Fitting a nanobody to a Weissella cysteine desulfurase

How can a binder cover a surface where leucines, valines and tyrosines lie among charged side chains? Burying hydrocarbon is generally favorable, but a polar group stripped of water needs a new partner. A nanobody faces this problem on the helices, strands and loops of a Weissella cysteine desulfurase.

Target sequence: MAFEEVVTVPGDPQKYRLNVAVKRYALLDLGFVRNNAGAYVMERSLQPMKGLAKAIKLKVVVNQDLTGIKIKTVNPVGTAKVNIFNLADNSALLELYHYYLDELVTREILQLVA

Starting nanobody: QVQLQESGGGLVQPGGSLRLSCAASGRASRILWMSWFRQAPGKEREFVAVAIGSRPLTFYADSVQGRFTVSRDDAKNTVYLQMNSLKPEDTAVYYCAIEGILADSQQYEYWGQGTQVTVSA

In silico complex, binder last:
């Protein structure tokens, strides 16, 4: 999946874009970790009753030059996308998904796209 | 290193209440999740409650929903569990756990030693 300036997560009508003011130190403060390609990766569990190894996760990736993003919701091992909006009993999961993305907007990593 | 110290456990009659607390000390920084788990003899450890973020978002196991309340005081790096309407099946060792982010951006998870709660019939 390619890095994009504007992304939509399947099932979520809200579009997000990388904030033009994004800073490397802000990514690190929020717990993004650099991978071997120099991209910044953040993973968060979306299922509070499961351990990290068993939970569906939010994965946010910002490329090395801070020009593009990926936002995915993935299975526990990270190998397949999961449409969290189609899951049964997903209210807590969606609440936490929105909580994390809203924090990224507040912290000027992401912007909402109208 | 982060150290967790639970307190507030004890012996209580059915229908009674207890308040557990767990303070994080040491190099605790940016704590994302402050959680309670429990383990009864012969059973696997199970989730009880979690407080996430500063507002916080809270979630509970079905077995304790409406009876237990989790809260956190971020100034003290402390999580609390108010346990009301206690039942014999709530008897267990209660553990607190925290998940957060170190200064080098790595996630961490630490567990406490546990505090015994006994609800005698």
């Amino acid at each position: 999946m390619a890095f994009e300036e504007v992304v939509t997560v399947p099932g979520d009508p809200q579009k997000y874009r990388l904030n033009v003011a994004v800073k490397r130190y802000a990514l690190l403060d929020l717990g993004f970790v650099r991978n071997n390609a120099g991209a910044y990766v953040m993973e968060r569990s979306l299922q509070p009753m499961k351990g990290l190894a068993k939970a569906i996760k939010l994965k946010v990736v910002v490329n090395q030059d801070l020009t593009g993003i990926k936002i995915k919701t993935v299975n526990p091992v990270g190998t397949a996308k999961v449409n969290i909006f189609n899951l049964a009993d997903n209210s807590a999961l969606l609440e936490l998904y929105h909580y994390y993305l809203d924090e990224l907007v507040t912290r000027e990593i992401l912007q909402l796209v109208a | 290193q982060v150290q967790l110290q639970e307190s507030g456990g004890g012996l209580v009659q059915p229908g009674g209440s207890l308040r557990l607390s767990c303070a994080a000390s040491g190099r605790a920084s940016r704590i994302l999740w402050m959680s309670w788990f429990r383990q009864a003899p012969g059973k696997e450890r199970e989730f009880v409650a979690v407080a996430i973020g500063s507002r916080p978002l809270t979630f509970y196991a079905d077995s304790v929903q409406g009876r237990f309340t989790v809260s956190r005081d971020d100034a003290k790096n402390t999580v609390y569990l108010q346990m009301n309407s206690l039942k014999p099946e709530d008897t267990a060792v209660y553990y607190c756990a925290i998940e957060g982010i170190l200064a080098d951006s790595q996630q961490y998870e630490y567990w406490g030693q546990g505090t015994q709660v006994t609800v005698s019939a």

All structures and binding effects here are computed, and none is an experimental measurement. Numbering runs sequentially along each chain, with no antibody scheme. Every edit is in the binder, and each mutant is built on and compared with the working design, the best so far.

What follows from p.Leu32Ile + p.Ser105Glu, when CDR1's Leu32 rests on target Arg44 and CDR3's Ser105 on target Gly31? The pair is predicted to impair binding. Ile32 only grazes target Arg44 and Tyr100, and Glu105 finds no lasting partner. These losses may outweigh a new contact between binder Trp33 and target Leu96.

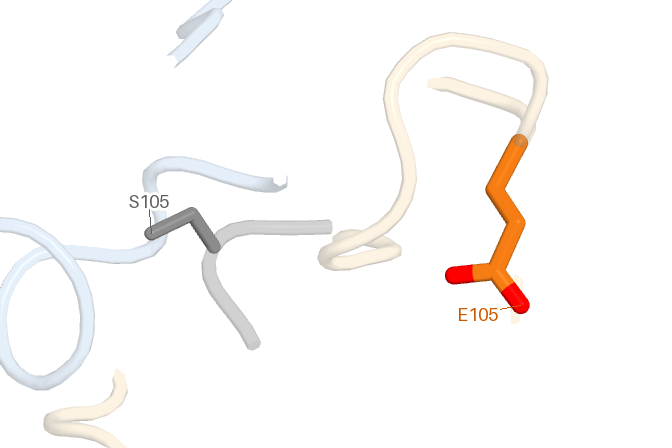
Edit p.Ser105Glu with the old binder overlaid, old side chain gray and new orange; target residues, blue in close-ups, are too distant to appear. Dashes in these pictures mark polar contacts in a single prediction; the description keeps to bonds found in a majority of the models.

In p.Leu32Pro + p.Ile101Asn, Leu32 again starts against target Arg44, while CDR3's Ile101 skims target Leu30, Gly31 and Arg44. Does the pair matter? Predicted binding is essentially unchanged. Pro32 retains Arg44, and Asn101 hydrogen-bonds to the target backbone at Gly31, Val41 and Glu43. The binder moves, however, and its Leu57 leaves target Leu96 and Tyr99, so gains and losses may cancel.

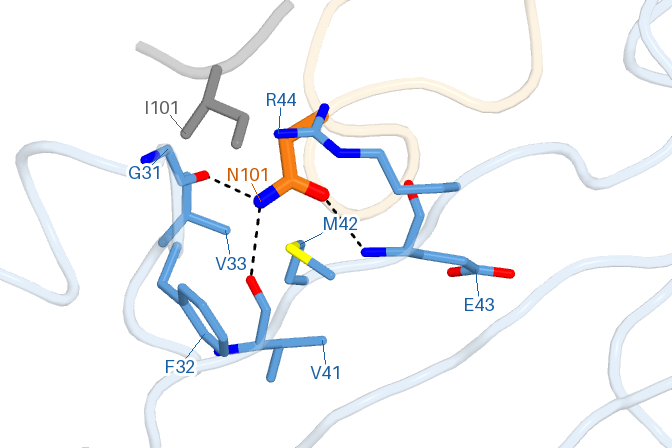
Overlaid view of p.Ile101Asn with target Gly31, Val33, Val41, Glu43 and Arg44.

CDR2's Ile52 lies against target Leu96, and CDR3's Gln107 brushes target Glu43, Arg44 and Leu52. How does p.Ile52Glu + p.Gln107Glu fare? It is predicted to impair binding severely, and no reliable arrangement of the complex emerges. A carboxylate beside Leu96 would plausibly be costly, as would one near Glu43.

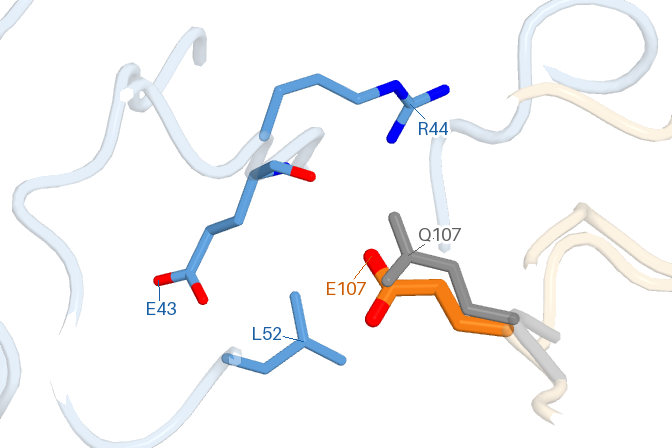
Edit p.Gln107Glu laid onto the earlier pose, with target Glu43, Arg44 and Leu52.

What about p.Leu57Tyr + p.Ser105Met, replacing the CDR2 leucine that spans target Glu95, Leu96 and Tyr99, and the serine on target Gly31? This mutant is expected to impair binding. The binder repositions, Tyr57 loses Leu96, and Met105 makes no stable contact. The ring may fit this helix less well than leucine.

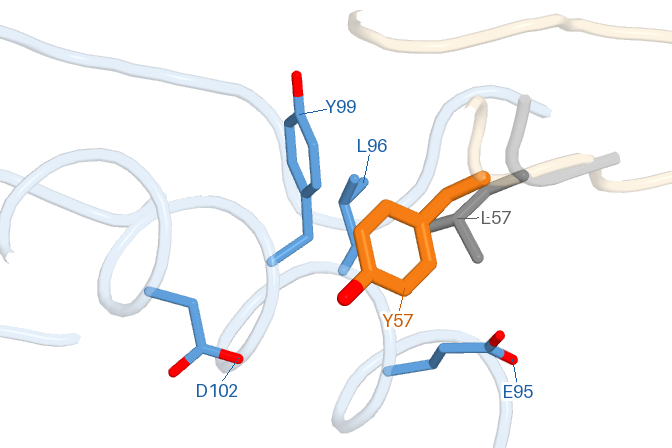
Edit p.Leu57Tyr beside target Glu95, Leu96 and Tyr99.

Does p.Leu32Phe + p.Ile101Ser make a difference, given Leu32's contact with target Arg44 and Ile101's light touch nearby? Modelled binding stays about level. Phe32 trades Arg44 for target Leu30 and Glu103, while Ser101 skims target Gly31 and Val33. Both positions appear tolerant.

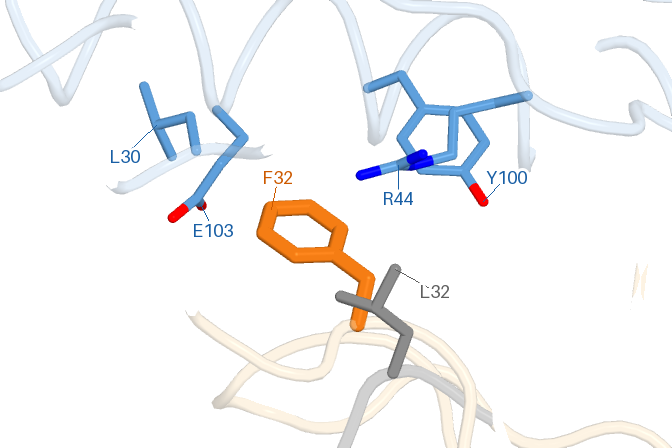
Edit p.Leu32Phe among target Leu30, Arg44, Tyr100 and Glu103.

CDR1's Trp33 covers target Ser45 and Pro48 and hydrogen-bonds to target Tyr100; Leu57 lies along the helix bearing target Leu96. What does p.Trp33Gln + p.Leu57Glu do? It is predicted to impair binding greatly, and the binder cannot be placed with confidence. Making two hydrophobic contacts polar is the likely cause, though their shares are unknown.

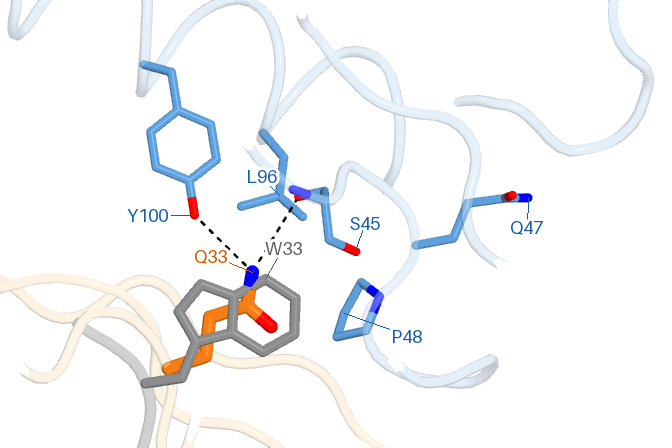
Edit p.Trp33Gln with target Ser45, Pro48, Leu96 and Tyr100.

How do p.Ile101Asn + p.Ser105Met combine, at two CDR3 positions bordering target Gly31? Together they are predicted to impair binding. In an altered orientation, Met105 reaches target Arg44, but Asn101 forms none of its earlier hydrogen bonds. Those bonds apparently depend on the surrounding sequence.

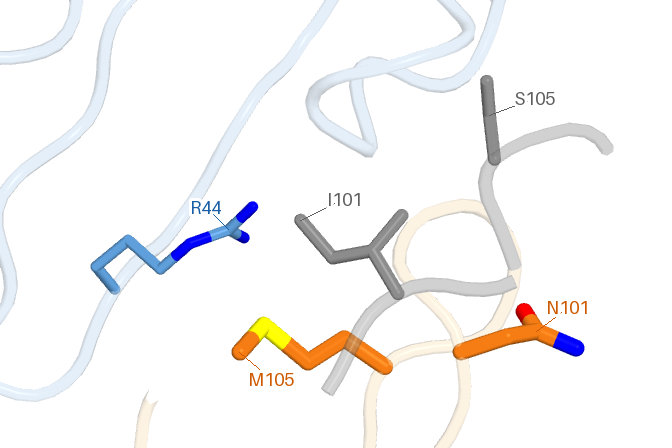
Overlaid view of p.Ile101Asn + p.Ser105Met with target Arg44.

Trp33 and CDR2's Val50 both touch target Pro48. What happens with p.Trp33Phe + p.Val50Ile? The prediction is that they impair binding. Both new residues still meet Pro48, but the bond to target Tyr100 disappears, the binder shifts, and its Phe59 leaves Pro48. Altered packing around the proline may be responsible.

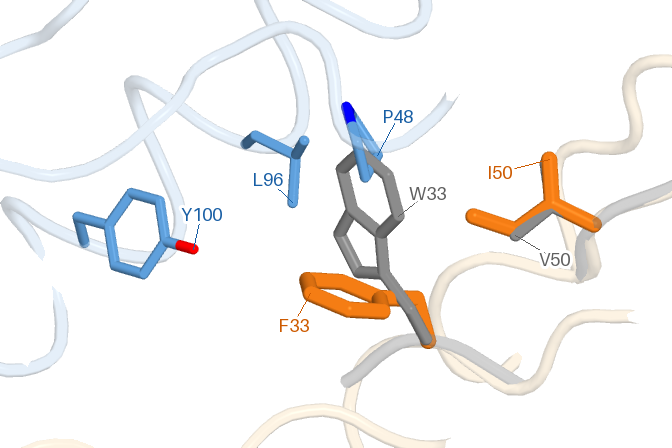
Overlaid view of p.Trp33Phe + p.Val50Ile with target Pro48, Leu96 and Tyr100.

And p.Ser29His + p.Trp33Val, pairing an unengaged CDR1 serine with that same tryptophan? This is predicted to improve binding and becomes the working design. His29 has no regular partner, and Val33 only brushes target Pro48 and Tyr100. Elsewhere, binder Glu109 gains packing and a backbone hydrogen bond at target Leu52, and binder Phe59 moves from Pro48 to target Glu95. The smaller residue may let its neighbors settle; the tryptophan's hydrogen bond seems dispensable.

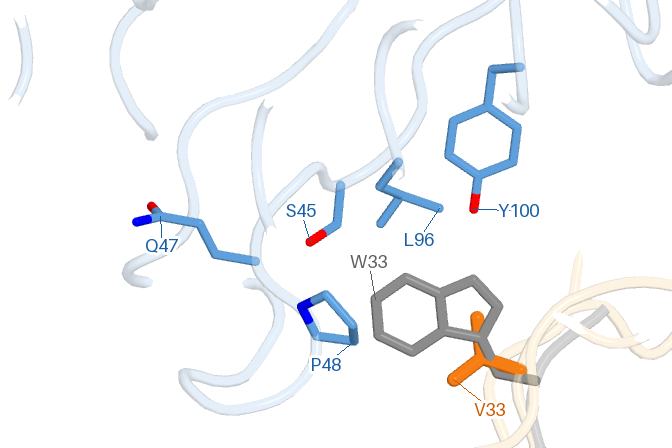
Edit p.Trp33Val with target Ser45, Pro48 and Tyr100.

Ser105 now skims target Val33, Val41 and Glu43, while neighboring Gln106 is free. What comes of p.Ser105Arg + p.Gln106Leu? The mutant is predicted to impair binding. Arg105 lies on target Leu52 and Leu106 grazes it, but the binder moves and its Glu109 loses the backbone bond there, perhaps the decisive cost.

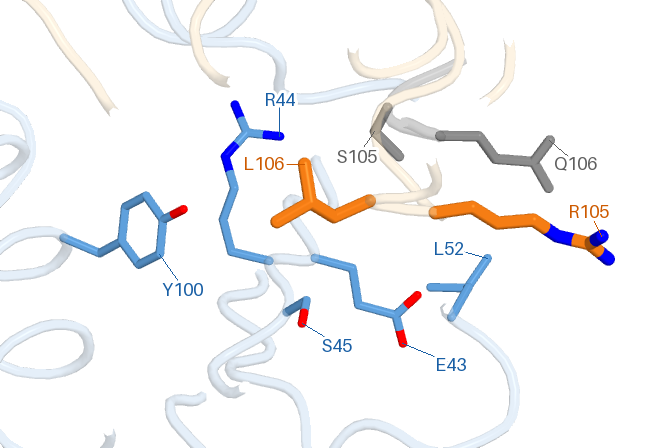
Overlaid view of p.Ser105Arg + p.Gln106Leu with target Glu43, Arg44 and Leu52.

CDR1's Arg30 hydrogen-bonds to the backbone of target Asp29 and sits near target Arg107; Leu32 touches target Arg44. What is the effect of p.Arg30Leu + p.Leu32Ile? The edits are predicted to improve binding, and both are kept. Binder Leu30 meets the target's own Leu30, and Ile32 contacts target Arg44 and Tyr100. Hydrophobic packing and relief of charge repulsion probably outweigh the lost bond.

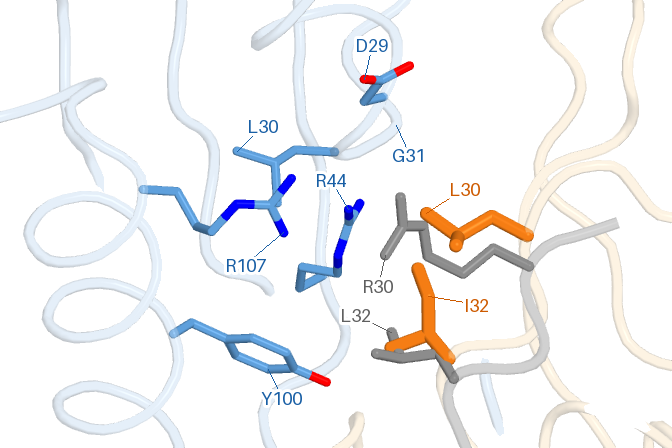
Edits p.Arg30Leu + p.Leu32Ile with target Asp29, Leu30, Arg44, Tyr100 and Arg107.

What of p.Glu99Asp + p.Ser105Asn, where CDR3's Glu99 skirts target Ser45, Pro48, Gly51 and Leu52, and Ser105 rests on target Val33? These are expected to impair binding. Asp99 just reaches target Arg44, Asn105 just reaches target Glu43, and the contact between the two Leu30 residues is lost. Thinner packing is a likely explanation.

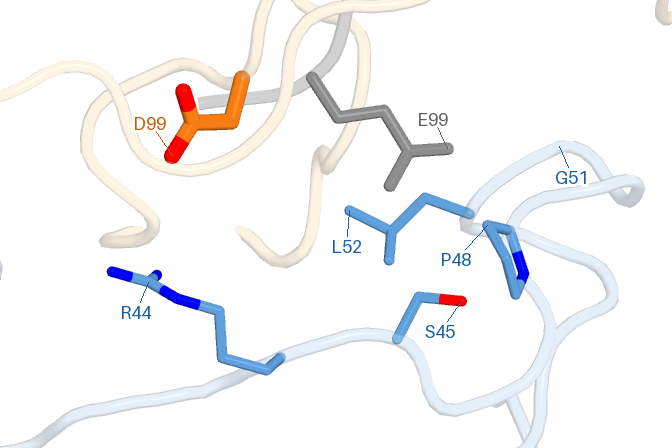
Edit p.Glu99Asp with target Arg44, Ser45, Pro48, Gly51 and Leu52.

Gln106 remains unpartnered, and CDR3's Tyr108 grazes target Leu52. How does p.Gln106Leu + p.Tyr108Asp compare? It is predicted to improve binding and is carried forward. Asp108 stays peripheral, while Leu106 covers Val33, Val41 and Glu43 on the target's strands. That hydrophobic cover is the probable gain, although the same leucine missed this patch alongside binder Arg105.

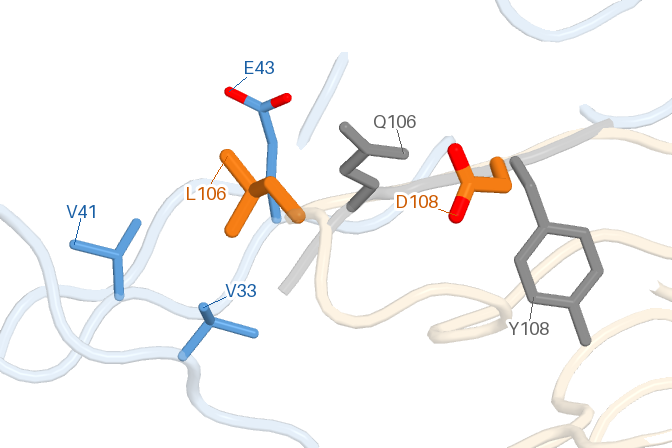
Edits p.Gln106Leu + p.Tyr108Asp with target Val33, Val41 and Glu43.

In CDR2, Val50 touches target Pro48 and Gly53 skims target Tyr99. What does p.Val50Gly + p.Gly53Ser bring? It is predicted to impair binding. Ser53 hydrogen-bonds to Tyr99, but binder Arg55 leaves that ring and Gly50 loses Pro48. Binder Phe47 and Phe59 now contact the proline, apparently without making up for the valine.

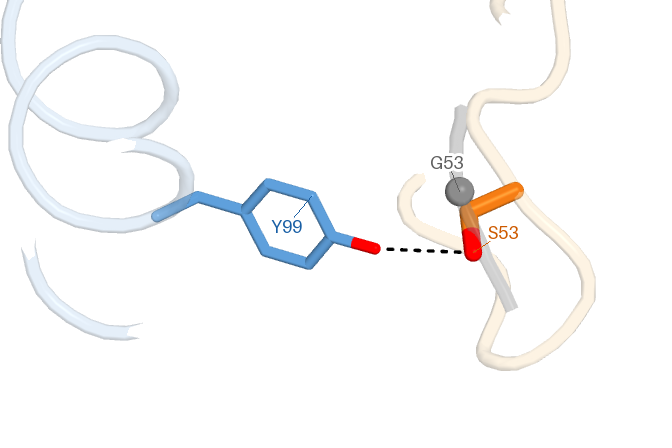
Edit p.Gly53Ser beside target Tyr99.

CDR3's Gly100 makes no persistent contact, while Glu109 touches target Leu52 and bonds to its backbone. Does p.Gly100Ala + p.Glu109Gln change anything? The pair is predicted to improve binding and joins the working design. Gln109 keeps both interactions and Ala100 adds none, so contacts do not explain the gain. Alanine might stiffen the loop, or a neutral amide might be cheaper to bury.

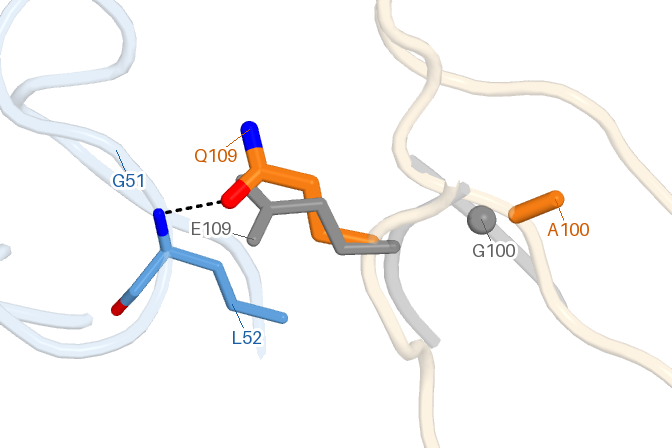
Edits p.Gly100Ala + p.Glu109Gln with target Gly51 and Leu52.

What does p.Pro56Ala + p.Ser105Arg do, with CDR2's Pro56 clear of the target and Ser105 brushing target Val33? Predicted binding hardly moves, so neither edit is kept. Ala56 stays clear and Arg105 likewise brushes Val33, suggesting that both are peripheral here.

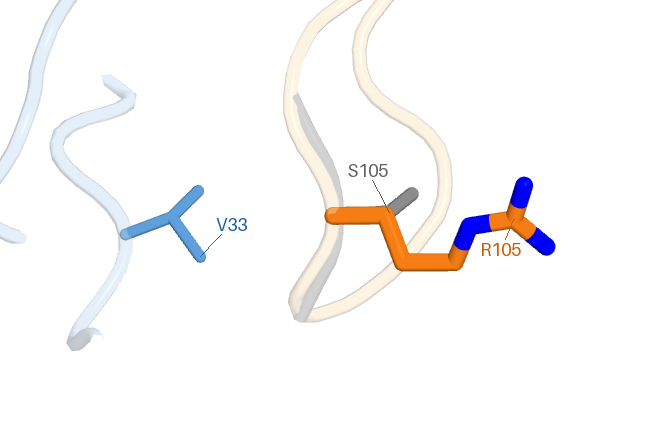
Edit p.Ser105Arg beside target Val33.

The best design overall carries p.Ser29His + p.Arg30Leu + p.Leu32Ile + p.Trp33Val + p.Gly100Ala + p.Gln106Leu + p.Tyr108Asp + p.Glu109Gln. It is predicted to improve binding greatly over the start, with a confidently modelled interface.

Final nanobody: QVQLQESGGGLVQPGGSLRLSCAASGRAHLIIVMSWFRQAPGKEREFVAVAIGSRPLTFYADSVQGRFTVSRDDAKNTVYLQMNSLKPEDTAVYYCAIEAILADSLQDQYWGQGTQVTVSA

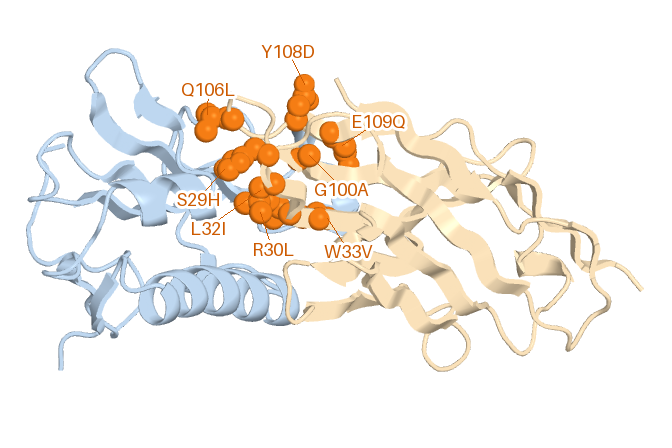
The final complex, target pale blue and binder pale orange, with changed side chains as orange spheres.

What, then, does this target want? The predictions favor aliphatic binder residues on its hydrophobic patches: Ile52 and Leu57 around target Leu96, Val50 on target Pro48, Leu30 on target Leu30, Ile32 against target Arg44 and Tyr100, and Leu106 over target Val33 and Val41. Binder phenylalanines cover target Met49 (Phe37 and Phe47) and Ala92 (Phe59). Compact valine suffices at binder position 33, and binder Gln107 and Gln109 supply neutral hydrogen bonds to the target backbone at Glu43 and Leu52.

Because edits come in pairs, single-position preferences remain inferences. With that caution, the predictions argue against acids facing the Leu96 helix, a positive charge near target Arg107, resizing binder Val50, and trading established packing for an isolated hydrogen bond. No mutant that replaces binder Ser105 comes out ahead.